User: An aspartate on one helix of my target, sigma-70 region 2 from an unclassified Paenibacillus, lies in the site where a nanobody is modelled to bind. How do the two proteins meet?

Target: MNDEQLEHWLDRLAGGDQEAMEEIYRMTRRKVYGTVAVLVSNKEDVNDIVSEIYCQLWRALPGYDRSRPFHFWLNGIVIRQVSSLAPSALETIPSDRQNFPSERRAACGNTG

Starting nanobody: EVQLVESGGGLVQAGGSLRLSCVASGITISNKRLAWYRQPPGNERDWVATIRSTGIDYADSVKGRFTVSRDNAKNTLYLQMNSLEPEDTATYYCWDIDNRIWGQGTLVTVSS

Here is the predicted structure of the unmutated complex.
């Protein structure tokens, strides 16, 4: 990953540039998806978990300390989100007894 | 208190040149992340260029025509604008990325 290009888009995000979020997503998505896919047993959950990770990332970016390496900070968000999964999301329940809870798209803009 | 004051705007004919200044107070500008933005009349603010300790990035629309520099002794960031086009007409703003401080802007009008 090119750290100079990432610094460029982080700077533009701070200036309110609308395309910066998409570009940061494009630069980070392969590593984020790869990490989640390795850590999560149910592949069907990966997209929802990644969506929540980016929702948390966008909420947290205004407070990101630029003296910390971005990759360590992002990885902390990824690990926290995966670790917050209910143990049942990492355990297989026989399908004849129960449907999985319906996935909900993460709303990055909660109330407030 | 950090303040940024832009100057050097004015009316110039297409093909002409203009140098904008951004004088900083409350910070030393050496090694700081600073940017130029512009807002065309009736439009959203657009990124122009960013200067960091590691280098300078330019929007594609201004590459080869605009040059950013800084003079640490005068605590001043410059934007040298050459080969100006009517599409460069805008209010130009200096932006301190880390302190999130905008200047008040200086108007550049390019007539054909």
């Amino acid at each position: 990953m090119n750290d100079e290009q990432l610094e460029h888009w982080l700077d533009r995000l701070a200036g309110g540039d609308q395309e910066a979020m998409e570009e940061i997503y494009r630069m980070t998505r392969r590593k984020v998806y790869g990490t989640v896919a390795v850590l999560v047993s149910n592949k069907e959950d990966v997209n929802d978990i990644v969506s929540e990770i980016y929702c948390q990332l966008w909420r947290a970016l205004p407070g990101y300390d630029r003296s910390r390496p971005f990759h360590f900070w992002l990885n902390g968000i990824v690990i926290r989100q995966v670790s917050s999964l209910a143990p049942s999301a990492l355990e297989t329940i026989p399908s004849d007894r129960q449907n999985f809870p319906s996935e909900r798209r993460a709303a990055c803009g909660n109330t407030g | 208190e950090v303040q940024l004051v832009e100057s050097g705007g004015g009316l110039v004919q297409a093909g002409g040149s203009l140098r904008l200044s951004c004088v900083a107070s409350g910070i030393t500008i050496s090694n700081k992340r600073l940017a130029w933005y512009r807002q065309p009349p009736g439009n959203e603010r657009d990124w122009v260029a960013t200067i960091r300790s590691t280098g300078i990035d330019y929007a594609d629309s201004v590459k080869g025509r605009f040059t950013v520099s800084r003079d640490n002794a005068k605590n001043t960031l410059y934007l040298q604008m050459n080969s100006l086009e009517p599409e460069d007409t805008a209010t130009y703003y200096c932006w301190d990325i880390d302190n999130r401080i905008w200047g008040q802007g200086t108007l550049v009008t390019v007539s054909s």

Model: That aspartate is Asp11, with each chain numbered sequentially rather than by an antibody scheme. Every structure and binding outcome here is predicted, and none is measured.

The target's Asp11 forms salt bridges with the binder's Arg33 in CDR1 and Arg52 in CDR2, while Ile97 in CDR3 rests against it. Also in CDR3, Trp95 lies on target Ala14 and Gly15, and Arg100 hydrogen-bonds to the backbone of target Pro62. From the binder's framework, Tyr37 and Trp102 meet target Gly15, and Trp47 leans on target His8 and Arg12.

User: What does W95L do to the nanobody?

Model: W95L is predicted to boost binding greatly. Where tryptophan pressed against target Ala14 and Gly15, leucine only grazes them. The binder's Arg100 loses its hydrogen bond to target Pro62 and gains contact with Ala14. The smaller side chain may let the surrounding residues settle better against the helix. This candidate becomes the current lead.

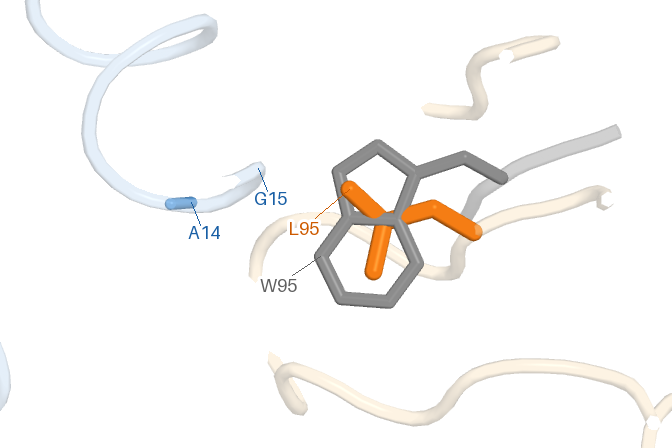
W95L beside Ala14 and Gly15, with the old side chain gray, the new one orange and target residues blue. Throughout, dashed lines are the polar contacts of just the one model drawn; the discussion ignores those that don't recur across predictions.

User: What about D98P, further along CDR3?

Model: This substitution is predicted to diminish binding, so it is dropped. The binder's Asp98 brushes target Arg66, whereas proline has no lasting contact, and a salt bridge that the current lead makes from Arg33 to target Glu7 disappears. Proline's rigidity or the missing charge could be responsible.

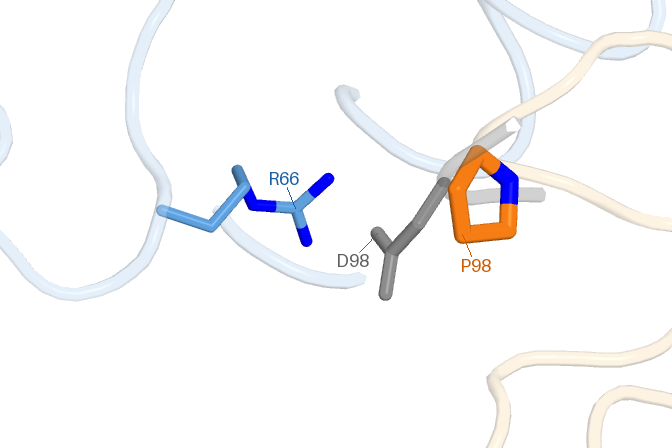
D98P with target Arg66.

User: How does R33Q fare?

Model: R33Q is predicted to diminish binding sharply. The binder's Arg33 pairs with target Glu7 and Asp11, and lies against target Arg66 despite their like charges. With glutamine, no reliable binding arrangement emerges. A neutral amide probably cannot replace a positive charge facing these acids.

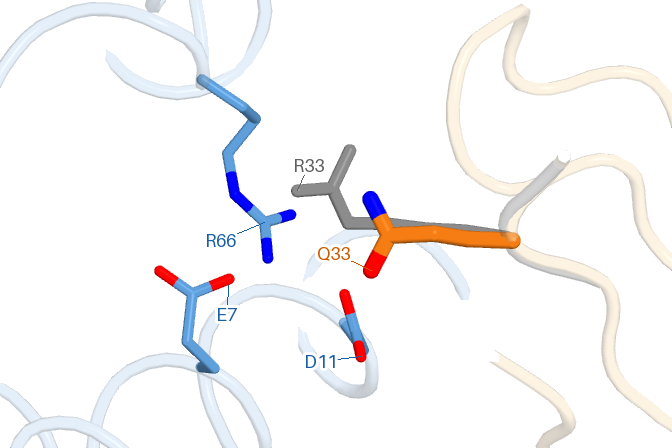
R33Q laid onto the earlier design's pose, with target Glu7, Asp11 and Arg66.

User: And I97E?

Model: Predicted binding is greatly diminished. The binder's Ile97 sits against target Asp11, and the glutamate candidate finds no dependable placement. Bringing one carboxylate up to another would plausibly cause repulsion, besides removing a nonpolar surface.

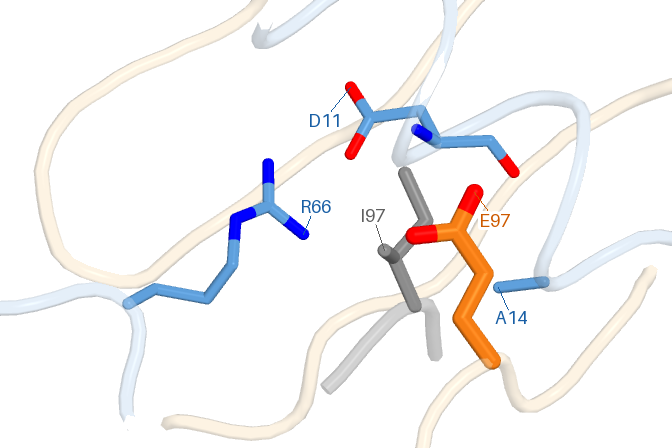
I97E with target Asp11, Ala14 and Arg66.

User: What happens with I97T?

Model: I97T is also predicted to diminish binding severely. Threonine only skims target Asp11 and Ala14, giving up isoleucine's close fit on Asp11. Since threonine is uncharged and similarly branched, the result suggests that size and nonpolar character matter here.

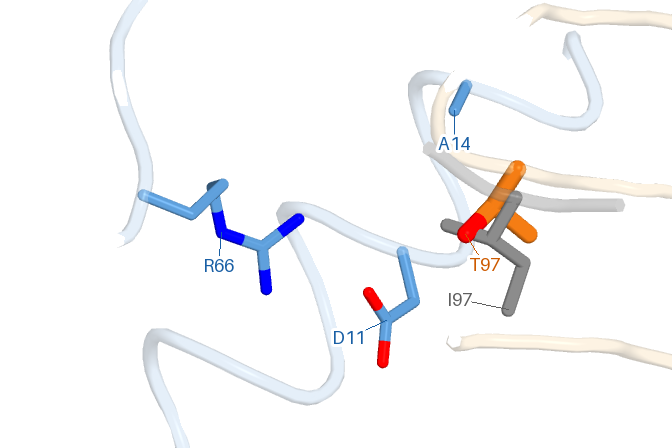
I97T with target Asp11, Ala14 and Arg66.

User: What does T50I do in CDR2?

Model: It is predicted to boost binding. Both threonine and isoleucine rest on target Asp11, but the larger, nonpolar isoleucine may fill the space better. The binder's Asp57 gains a hydrogen bond to target His8, while its Asp46 comes near target Asp17, a potentially repulsive pairing. The current lead is now W95L+T50I.

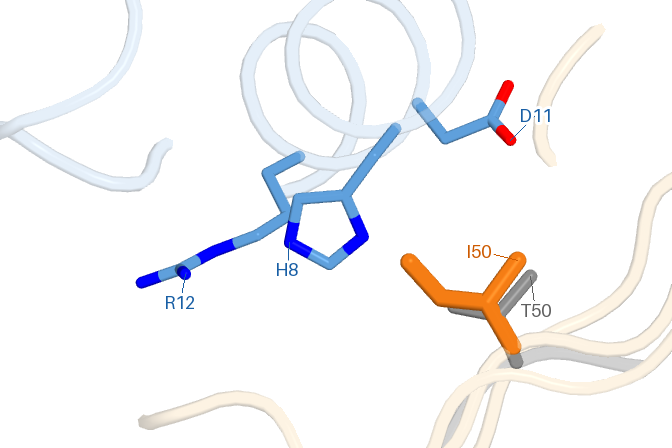
T50I with target His8, Asp11 and Arg12.

User: How does R100F compare with that lead?

Model: R100F is predicted to diminish binding, so the binder keeps Arg100. Phenylalanine lies against target Ala14 and Pro62 just as arginine does, and binder Ile97 even gains contact with Ala14. The contacts do not explain the decline.

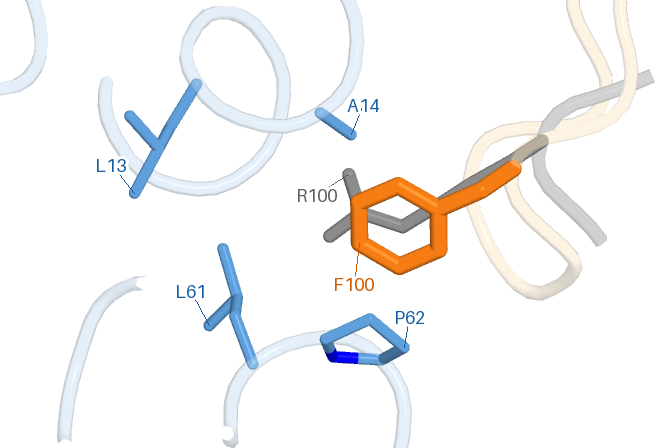
R100F with target Leu13, Ala14, Leu61 and Pro62.

User: What about I50D?

Model: The prediction is that I50D greatly diminishes binding. Isoleucine's fit against target Asp11 gives way to a complex with no trustworthy arrangement. An aspartate here would face another aspartate, so repulsion and the cost of burying a charge are likely causes.

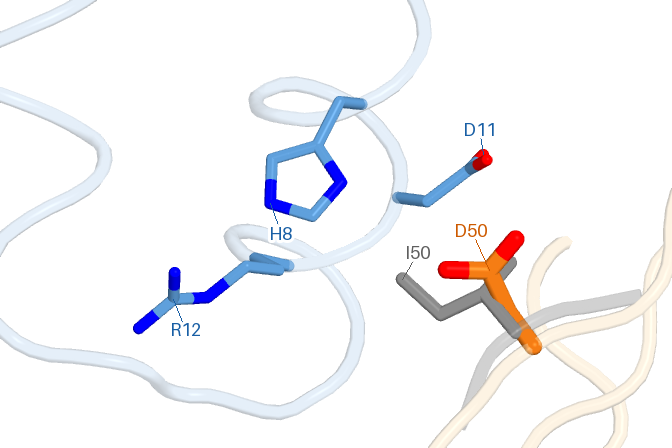
I50D laid onto the earlier design's pose, with target His8, Asp11 and Arg12.

User: What comes of I97H?

Model: This candidate's predicted binding is sharply diminished. The nanobody docks differently, with its His97 against target Leu39, whereas Ile97 met Asp11. The polar ring may fit the original site poorly, and a new contact elsewhere need not signal an improvement.

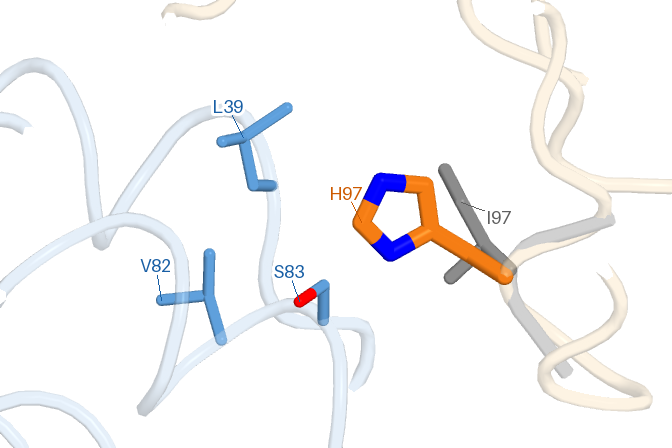
I97H with the old binder laid onto the new pose, showing target Leu39, Val82 and Ser83.

User: And R33Y, back in CDR1?

Model: R33Y is predicted to diminish binding by a wide margin. The salt bridges to target Glu7 and Asp11 are gone, and in a different docking the tyrosine lies on target Phe72, Asn75, Gly76 and Ile79. As with glutamine, losing the positive charge seems to remove an anchor at the acidic site.

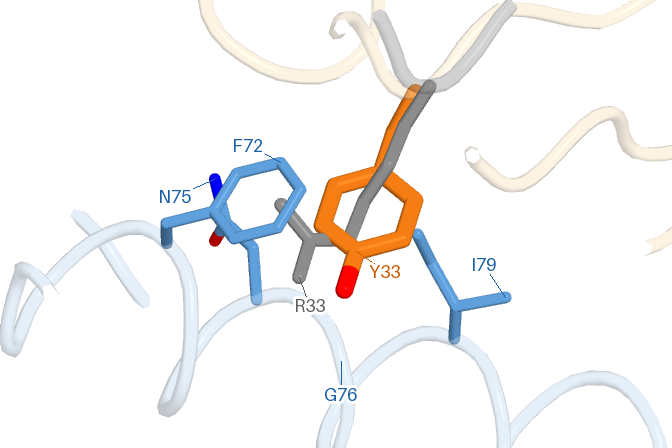
R33Y with the old binder laid onto the new pose, showing target Phe72, Asn75, Gly76 and Ile79.

User: What does D98P do now that the lead carries T50I?

Model: It is again predicted to diminish binding. The light touch on target Arg66 vanishes, and binder Arg33 once more loses its salt bridge to target Glu7. Seeing this in both backgrounds suggests that binder position 98 indirectly influences how Arg33 sits.

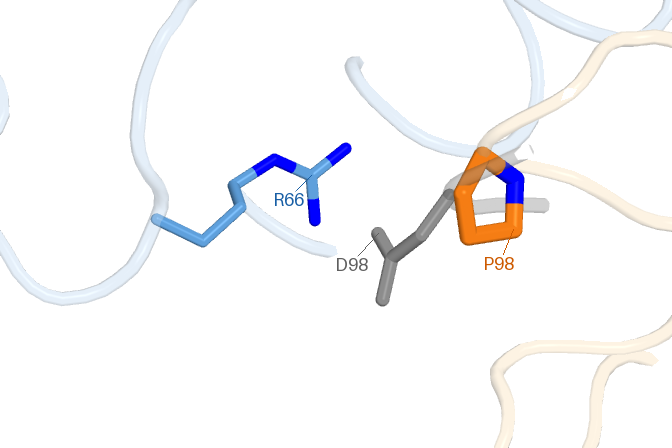
D98P shown with target Arg66.

User: How about R33L?

Model: Leucine there is predicted to diminish binding heavily, and the candidate has no convincing placement. Leucine might mimic the nonpolar stem of arginine and would avoid the like charge of target Arg66, but it cannot form salt bridges with Glu7 and Asp11. Those appear to matter more.

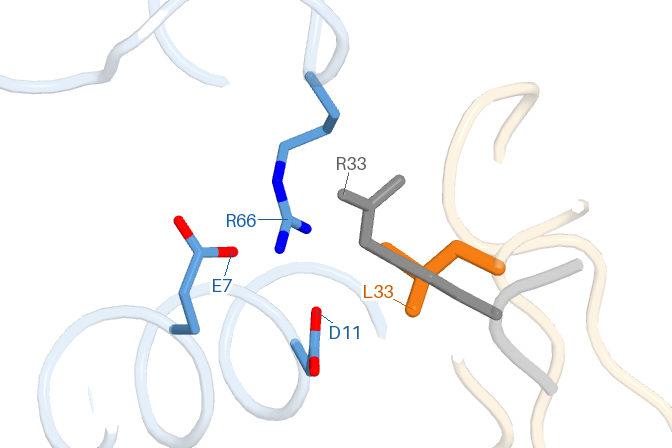
R33L with target Glu7, Asp11 and Arg66.

User: What is the outcome for I97D?

Model: I97D is expected to diminish binding drastically. Isoleucine's contact with target Asp11 is lost, and no well-defined complex takes its place. This echoes glutamate, and probably reflects both lost nonpolar bulk and an acid facing an acid.

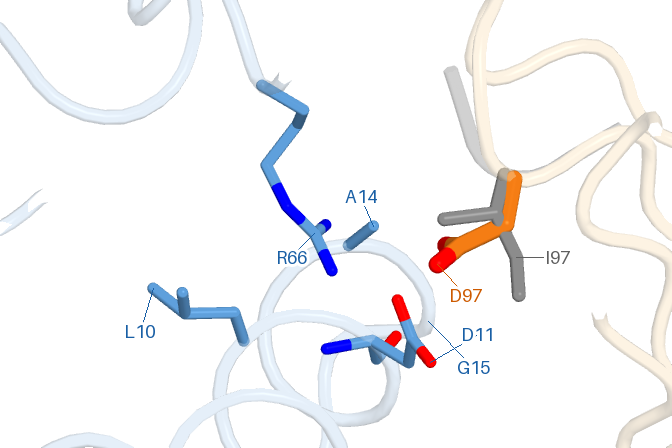
I97D laid onto the earlier design's pose, with target Leu10, Asp11, Ala14, Gly15 and Arg66.

User: And I97G?

Model: Binding is predicted to be greatly diminished. Glycine loses the contact with target Asp11 and only just reaches Ala14, and the nanobody shifts. Glycine adds neither charge nor bulk, so the isoleucine side chain itself seems to help seat the binder, though extra loop flexibility could contribute too.

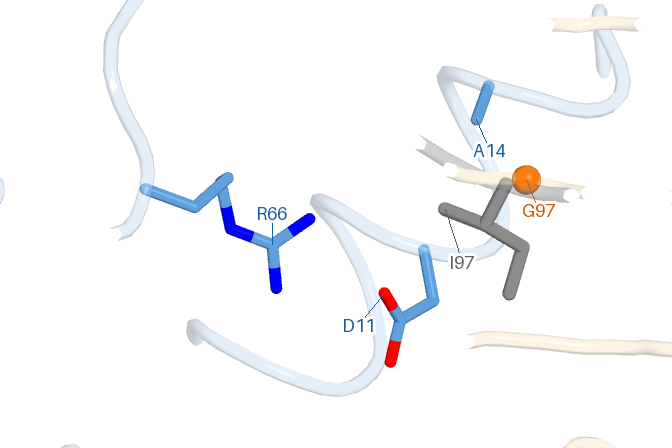
I97G with target Asp11, Ala14 and Arg66.

User: What does I50G do?

Model: I50G is predicted to diminish binding. Unlike isoleucine on target Asp11, glycine holds no stable contact. Binder Arg52 gains contact with target Glu7, and binder Asp46 is no longer close to target Asp17, but these changes apparently do not make up for the missing side chain.

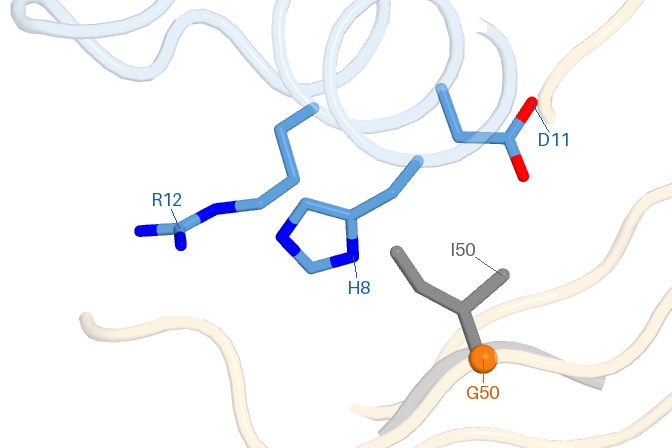
I50G with target His8, Asp11 and Arg12.

User: How does I50K turn out?

Model: This substitution is predicted to diminish binding steeply. Lysine might look like a partner for target Asp11, yet replacing the isoleucine that rests there leaves no reliable docking. With aspartate also faring badly, the position seems to want an uncharged side chain. Nearby positive charges, such as target Arg12, could further disfavor lysine.

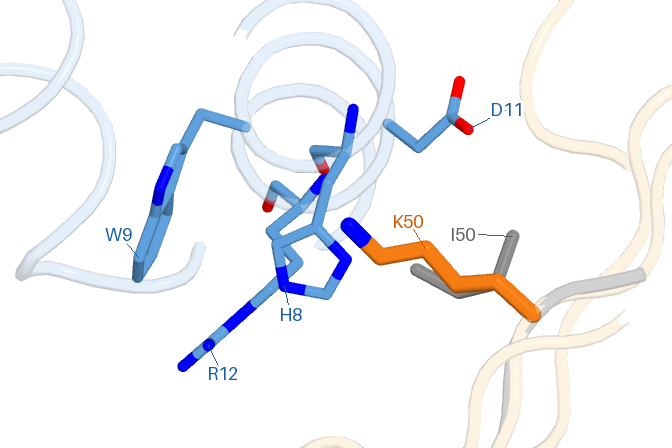
I50K laid onto the earlier design's pose, with target His8, Trp9, Asp11 and Arg12.

User: What about S53R in CDR2?

Model: S53R is predicted to leave binding about the same. Neither serine nor arginine keeps in contact with the target, so the added charge presumably has nothing to engage. The current lead retains Ser53.

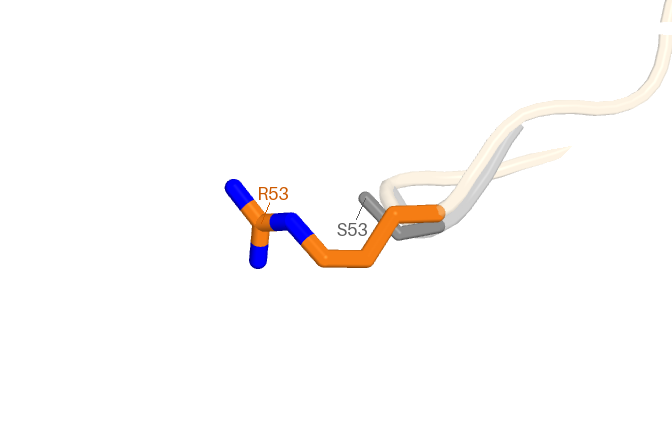
S53R, with no target residue close enough to be drawn.

User: Which design comes out best overall?

Model: W95L+T50I does. Together these substitutions are predicted to boost binding greatly over the start, although confidence in the modelled interface is only moderate.

Final nanobody: EVQLVESGGGLVQAGGSLRLSCVASGITISNKRLAWYRQPPGNERDWVAIIRSTGIDYADSVKGRFTVSRDNAKNTLYLQMNSLEPEDTATYYCLDIDNRIWGQGTLVTVSS

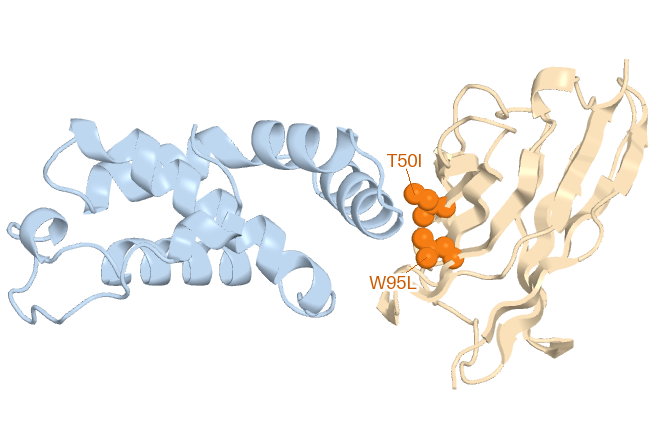
The whole final complex, with the target pale blue, the binder pale orange and the side chains changed by W95L+T50I as orange spheres.

User: What does this target want from a binder?

Model: The predictions favor surrounding target Asp11 with positive charge and nonpolar bulk, each in its own place. The charge comes from binder Arg33, which also reaches target Glu7, and from binder Arg52. The bulk comes from isoleucines at binder positions 50 and 97. Beside target Ala14, leucine is preferred to tryptophan at binder position 95, and arginine to phenylalanine at 100.

Around that center, binder Trp47 and Asp57 meet target His8, binder Tyr37 and Trp102 cover target Gly15, and binder Tyr37 and Glu44 hydrogen-bond to target Asp17 and Gln18, respectively. No candidate varies these binder residues or Arg52, so their roles rest on modelled contacts alone.

On the binder, the predictions argue against trading Arg33 for a neutral residue, putting glycine or a polar or acidic side chain at 97, placing glycine or either charge at 50, and introducing proline at 98. They favor keeping the arginines for the salt bridges and the isoleucines for close contact with the target's Asp11.